Reshaping a minibinder against an acidobacterial M15B peptidase domain

Our target is a peptidase M15B domain-containing protein from Acidobacteriota, possibly just one domain of it: MAIVAQWQSNRLKDRTPATPTQLLTAPSLEFYDPDRLEELRQVERNTYAAYKRMLAAAIGDAALQLNHISKDELAPGEKYFKIISAFRSHEYQEKLRRESPNAGSAGLAVNSPHFTGRALDIYVGGDPVDTRDSNRAIQVNSPAYKWLVRNASRFGFRPYFYEPWHWEYVE

Our starting design is a minibinder of 72 residues: SRFPGDTEEEYQLRLENFRNILLQVVEATDNEESILIMLNMFAKVFGIEPEDVEAVREEALELLEEKRAAAQ

The predicted pose of the binder on its target:
């Protein structure tokens, strides 16, 4: 097979929107913004289960010294690994696109992996969701990102180079 | 170079993720210098052995050439 024909990333390919029964509402304490509205806290069920197993592993890694209240719950003041964004409805994505003059270049794709509830934006340092080169350099050098590089794949999560916060559950 | 305590299985998974990161970069830009800058940055972060960094560099540049040829 030609190299071009095999030229594929491991990005989430099936972006069929989640149905309501595929989603659950994650606790507000697991979000970077503790005031995030309930309708913006939805995650696909298998993705959420994988996130919790991954979070437990991160909490258990003494090298990270994450502030936590249990084996799989981060402390309120801990920001690393908190969810910034997860499921987005089609309607919500169109709203964001209308409010952004650079929707296509700002990572607000028309066919977003967030429609599935299987894409998680998680806090990995710096400005949470800023695509400037300087911010990306800060984020990829953070202890959280370095831990994810070593560990996330065994929980089914794959990276996106342009957005170090963006992790896709593909298993 | 790889991290202290890596098993071969852990390293190979990370190398595969590193390769896929560079495929994403080649998809996003034609700029060879930008690709090499990103490659070097992610190689350090991912803890990739020098021989494997060179192999992925060769793969990325070959893919860039194929992308350019397909656009002609």
């Amino acid at each position: 097979m030609a190299i071009v024909a095999q030229w594929q990333s491991n990005r989430l390919k099936d972006r069929t929107p989640a149905t309501p029964t595929q989603l659950l509402t994650a606790p507000s304490l697991e979000f970077y913004d503790p005031d995030r509205l309930e309708e913006l806290r939805q995650v696909e069920r298998n993705t959420y289960a994988a996130y919790k197993r991954m979070l437990a592993a991160a909490i258990g890694d003494a090298a990270l010294q994450l502030n936590h209240i249990s084996k799989d719950e981060l402390a309120p003041g801990e920001k690393y690994f908190k969810i910034i964004s997860a499921f987005r409805s089609h309607e919500y994505q169109e709203k964001l696109r209308r409010e952004s003059p650079n929707a296509g270049s700002a990572g607000l794709a028309v066919n977003s992996p967030h429609f599935t509830g299987r894409a998680l934006d998680i806090y990995v340092g710096g400005d949470p969701v800023d695509t400037r080169d300087s911010n990306r350099a800060i984020q990829v050098n953070s202890p959280a990102y370095k831990w994810l590089v070593r560990n996330a794949s065994r929980f089914g999560f794959r990276p996106y180079f342009y957005e170090p916060w963006h992790w896709e559950y593909v298993e | 170079s790889r991290f202290p305590g890596d098993t071969e299985e852990e390293y190979q998974l990370r190398l595969e993720n590193f390769r896929n990161i560079l495929l994403q970069v080649v998809e996003a830009t034609d700029n060879e210098e930008s690709i090499l800058i990103m490659l070097n940055m992610f190689a350090k972060v991912f803890g990739i052995e020098p021989e494997d960094v060179e192999a992925v560099r060769e793969e990325a540049l070959e893919l860039l050439e194929e992308k350019r040829a397909a656009a002609q």

Now the site. The target offers an N-terminal stretch from I3 to R11, a helical surface carrying V140, Y145, V149 and R150, and a strand running through P159 and Y160 into a loop at F161. The binder's first helix touches all three, its second meets V140, Y145, V149 and F161, and its third lies by the N-terminus.

Every structure and binding effect here is predicted by computation, not measured. Each round makes one or more swaps in the binder and compares the variant with the baseline, our best design so far.

Round 1. We begin with E66Q. In the binder's third helix, E66 rests against the target's I3 and V4 and hydrogen bonds to the V4 backbone. With this swap, the predicted binding roughly matches the baseline's, so the baseline stays. Q66 makes no lasting contact, and binder E62 also lets go of I3, which suggests that these contacts contribute little.

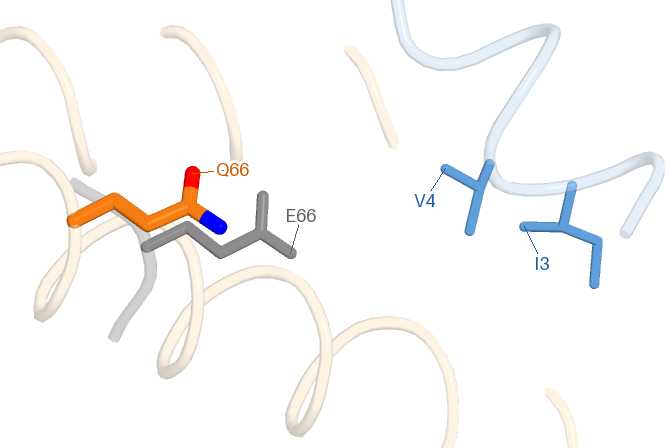
E66Q beside target I3 and V4, with the old side chain gray, the new one orange and target residues blue, as in all the close-ups. The close-ups each come from a single predicted structure, whose polar contacts are dashed; the text counts only contacts that most of the models share.

Round 2. Next is M38L, in the second helix, where methionine leans on the target's F161. The swap weakens predicted binding, and we keep methionine. Leucine only grazes F161, and binder N20 loses its hydrogen bond to the target's N10 backbone. A shorter, branched side chain probably cannot reach the ring as well.

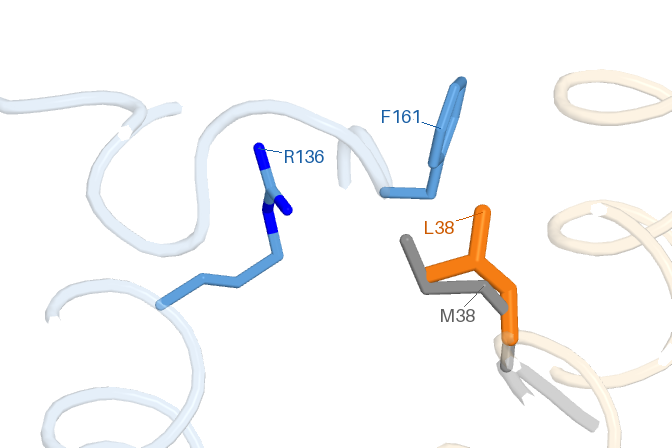
M38L with target R136 and F161.

Round 3. Consider D6L/Q24E/E62V. Binder D6 brushes the target's R150 and E62 touches I3, while Q24, in the first helix, fits against R11, Y160 and F161 and hydrogen bonds to the backbone of P159 and F161. The computed verdict is a badly impaired binder, which we drop. No reliable bound structure emerges. Glutamate lacks the amide that donates hydrogen bonds, making Q24E a suspect, but the three swaps cannot be separated.

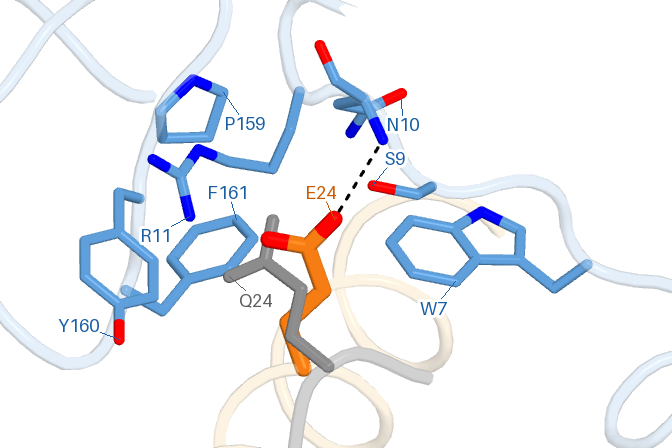
Q24E with target W7, S9, N10, R11, P159, Y160 and F161.

Round 4. Now F3M/V25P/E66A. The binder's loop residue F3 lies against the target's R150, V25 against F161, and E66 against I3 and V4. Together these are a large loss for predicted binding, and none is kept. The variant cannot be placed with confidence. Proline may disrupt the first helix, though losing the F3 ring could matter too.

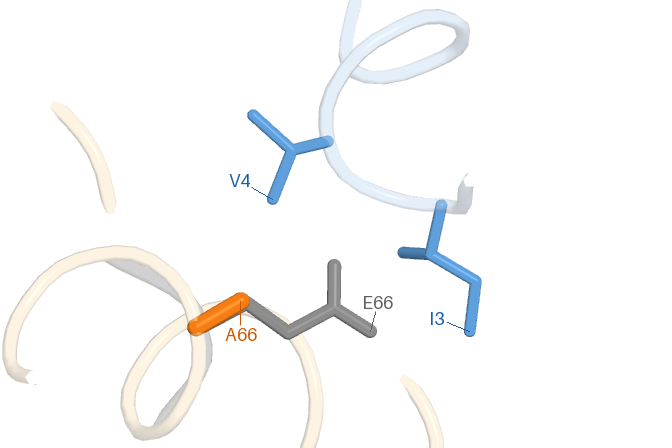
E66A near target I3 and V4, with the variant overlaid on the earlier design's pose.

Round 5. We come to F46Y, in the second helix, where phenylalanine contacts the target's V149. Association is predicted to be favored over the baseline, and this variant replaces it. Tyrosine keeps the V149 contact. Its hydroxyl may suit a partly polar edge of the site, but no new contact explains the gain.

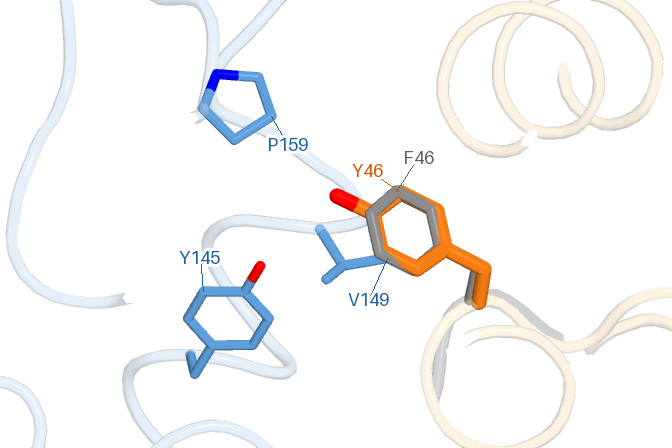
F46Y with target Y145, V149 and P159.

Round 6. Take R14D/L23V/Q24L, all in the first helix. R14 sits against the target's V149, L23 skims W7, and Q24 holds the backbone of P159 and F161. What this does to predicted binding is reduce it sharply, so we discard it. No dependable pose is found. Leucine's side chain cannot make Q24's hydrogen bonds, and aspartate lacks R14's reach; either could be responsible.

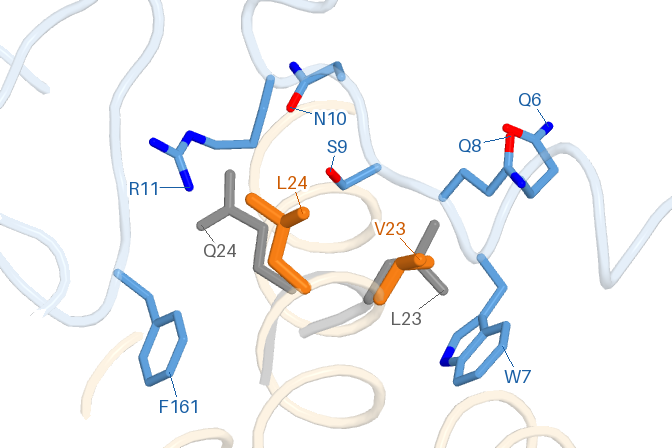
Q24L and L23V overlaid on the earlier design's pose, with target Q6 through R11 and F161.

Round 7. Next, M41K changes a second-helix methionine that rests on the target's V140. If we make this swap, the baseline is expected to remain by far the better binder, so methionine stays. The variant has no trustworthy pose. The likely trouble is putting a charge against a hydrophobic valine.

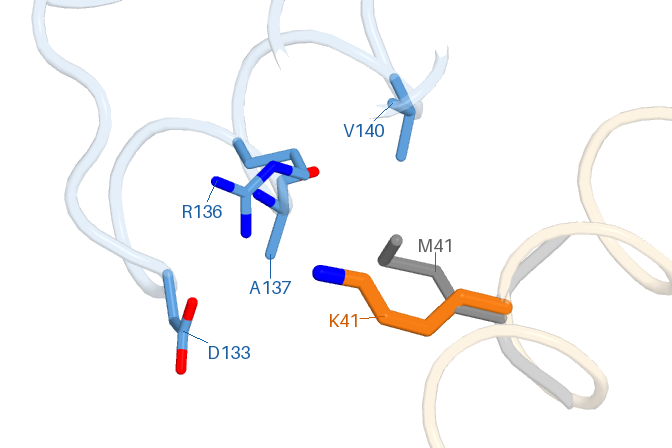
M41K overlaid on the earlier design's pose, with target D133, R136, A137 and V140.

Round 8. We revisit E66Q on the baseline carrying Y46, where E66 touches the target's I3. The swap has essentially no effect on predicted binding and is left out. Q66 only grazes the target's M1 and I3, and binder M38 slips off F161. The charge at this position seems dispensable.

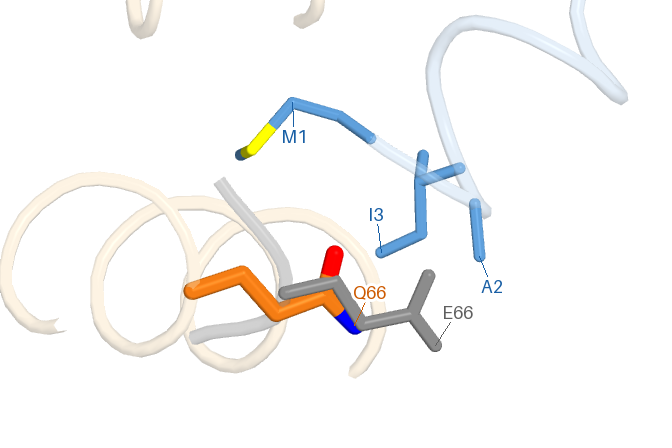
E66Q with target M1, A2 and I3.

Round 9. Now P4G, in the binder's opening loop, where proline just brushes the target's R150. The predicted verdict is an impaired binder, and we retain proline. Glycine brushes R150 too, and binder R14 now lies against that arginine. Perhaps the loop becomes too flexible, or the two positive charges come too close.

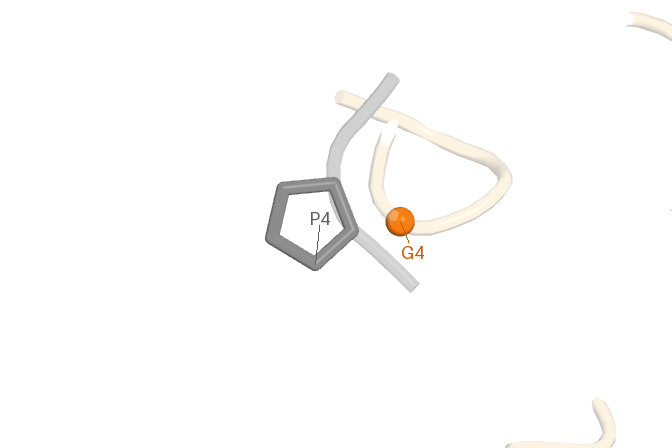
P4G, with no target residue near enough to be drawn.

Round 10. Consider L22A, at a first-helix position with no persistent target contact. This is a gain for predicted binding, and it joins the baseline. Alanine lightly touches the target's W7. Elsewhere, binder F3 picks up V149 and N17 picks up P159, while M38 leaves R136. A smaller side chain that favors helices may let the binder settle differently, so the benefit is probably indirect.

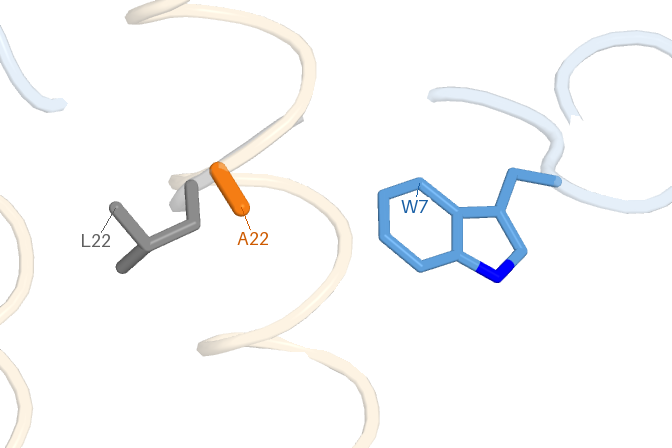
L22A beside target W7.

Round 11. We turn to V25Y/F42L/E62S. Binder V25 contacts the target's F161, F42 spans V140 and F161, and E62 touches I3. Association is predicted to be strongly disfavored relative to the baseline, which stands. Y25 still meets F161, but L42 reaches only V140 and S62 loses contact. Other contacts rearrange, with gains at target W7 and S153 and losses at S9 and V149. Disturbed packing around F161 is a plausible cause, though no swap is tested alone.

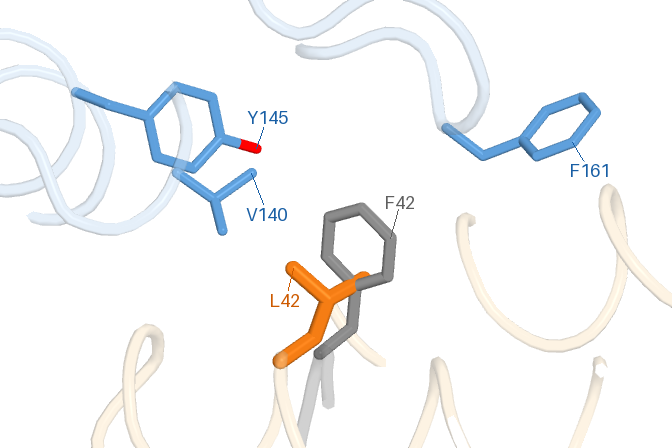
F42L with target V140, Y145 and F161.

Round 12. Next is R14K, replacing the arginine that lies against the target's V149. What it does to modelled binding is reduce it severely, and arginine stays. No convincing complex forms. Since lysine keeps the charge, arginine's length or flat guanidinium group may be what counts, although its contact with V149 hardly explains so large a loss.

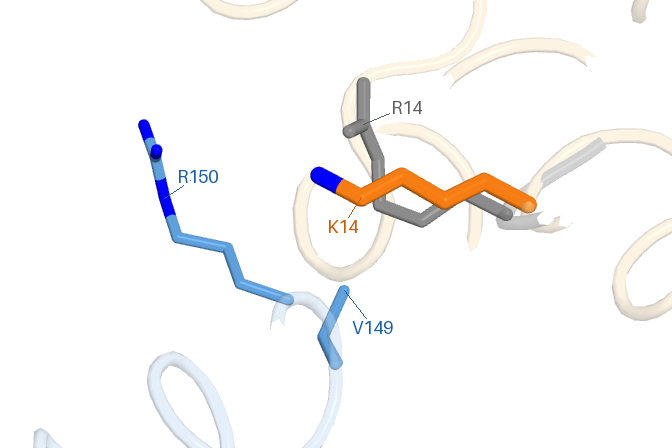
R14K overlaid on the earlier design's pose, with target V149 and R150.

Round 13. Now N17D/A28F/V45I. Binder N17 hydrogen bonds to the target's N10 and S153 and touches P159, A28 meets F161, and V45 rests on V140 and Y145. With these swaps, the variant is predicted to outperform the baseline, and all three go forward. D17 keeps P159 but loses the hydrogen bonds. F28 reaches Y162 as well as F161, and I45 keeps both partners, while binder M41 and F42 leave V140 and Y46 stops packing against Y145. The larger hydrophobic side chains may fill the site better, but we cannot credit any one swap.

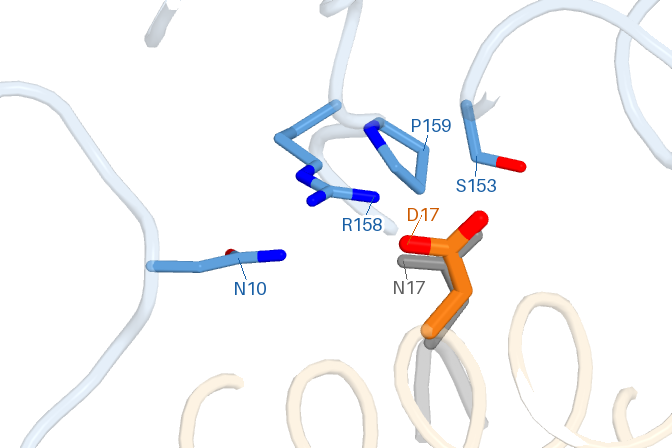
N17D with target N10, S153, R158 and P159.

Round 14. We try E66L, with the glutamate now resting on the target's V4. It makes no appreciable difference to predicted binding, so the baseline holds. Leucine contacts W7 instead, apparently trading one minor contact for another.

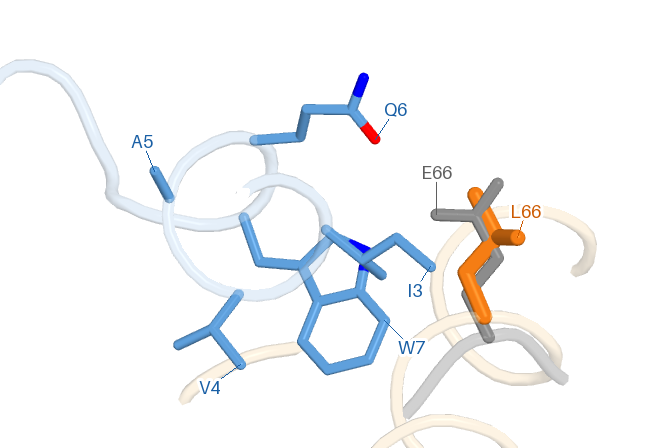
E66L with target I3 through W7.

Round 15. Take E27P, in the first helix, where glutamate has no regular partner on the target. The computed verdict is a greatly impaired binder, which we set aside. Proline has no partner either, yet the interface shifts. Binder E16 gains a salt bridge to R158 and a hydrogen bond to S9, N20 moves its backbone hydrogen bond from N10 to Q8, F3 leaves V149, and L23 leaves S9. Proline probably distorts the helix that carries Q24 and F28.

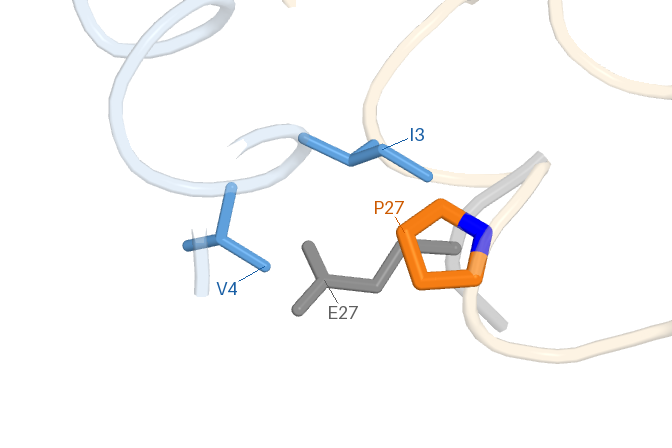
E27P with target I3 and V4, the old binder overlaid on the new pose.

Round 16. Next, E66W replaces the glutamate that touches the target's V4. The swap is about neutral for predicted binding and is not adopted. Tryptophan lies against the target's M1, and binder L23 loses S9. Even a large ring seems to find little to gain here.

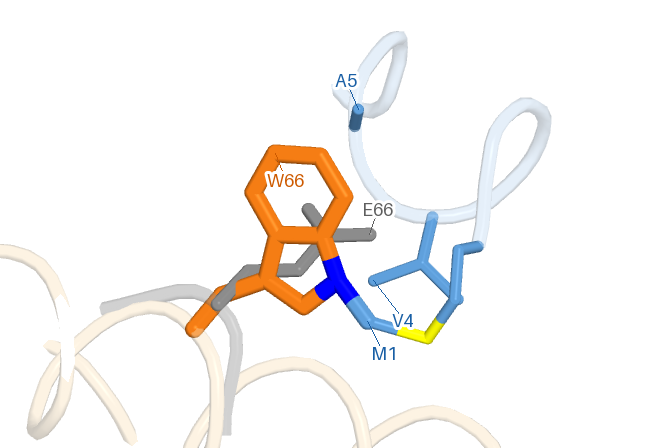
E66W with target M1, V4 and A5.

Round 17. Consider F3D, in the opening loop, where phenylalanine covers the target's V149 and R150. Predicted association is heavily disfavored relative to the baseline, so phenylalanine stays. Aspartate forms a salt bridge with R150 but gives up the packing. A probably exposed ion pair seems a poor substitute for a ring against valine and the arginine side chain.

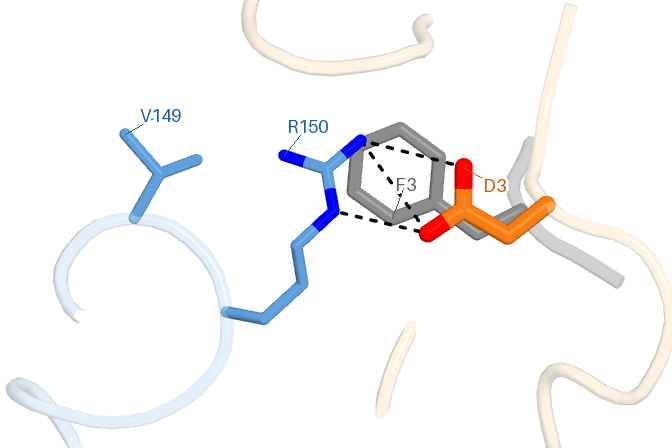
F3D with target V149 and R150.

Our best design is therefore the one from round 13, carrying N17D/L22A/A28F/V45I/F46Y: SRFPGDTEEEYQLRLEDFRNIALQVVEFTDNEESILIMLNMFAKIYGIEPEDVEAVREEALELLEEKRAAAQ

It is predicted to bind far better than the start, and its interface is modelled with confidence.

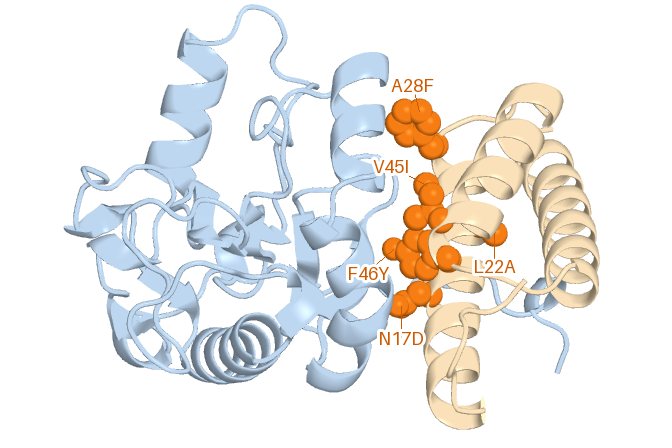
The final complex, with the target pale blue, the binder pale orange and side chains that differ from the start as orange spheres.

So what does this target want? The predictions favor a hydrophobic cluster around its F161, supplied by binder I21, V25, F28, M38 and F42, with methionine preferred to leucine at 38. Beside it, Q24 hydrogen bonds to the target's backbone at P159 and F161, though it was only ever changed alongside other residues. On the target's helical surface, they favor the F3 ring at V149 and R150, arginine at 14, and Y46, which in the final model touches V149 and hydrogen bonds to Y145. I45 covers V140 and Y145.

Behind those contacts, the predictions favor proline at binder position 4 and a small residue at 22, while 66 tolerates glutamine, leucine or tryptophan. They argue against lysine at 14 or 41, proline within the first helix, and trading the F3 ring for a salt bridge.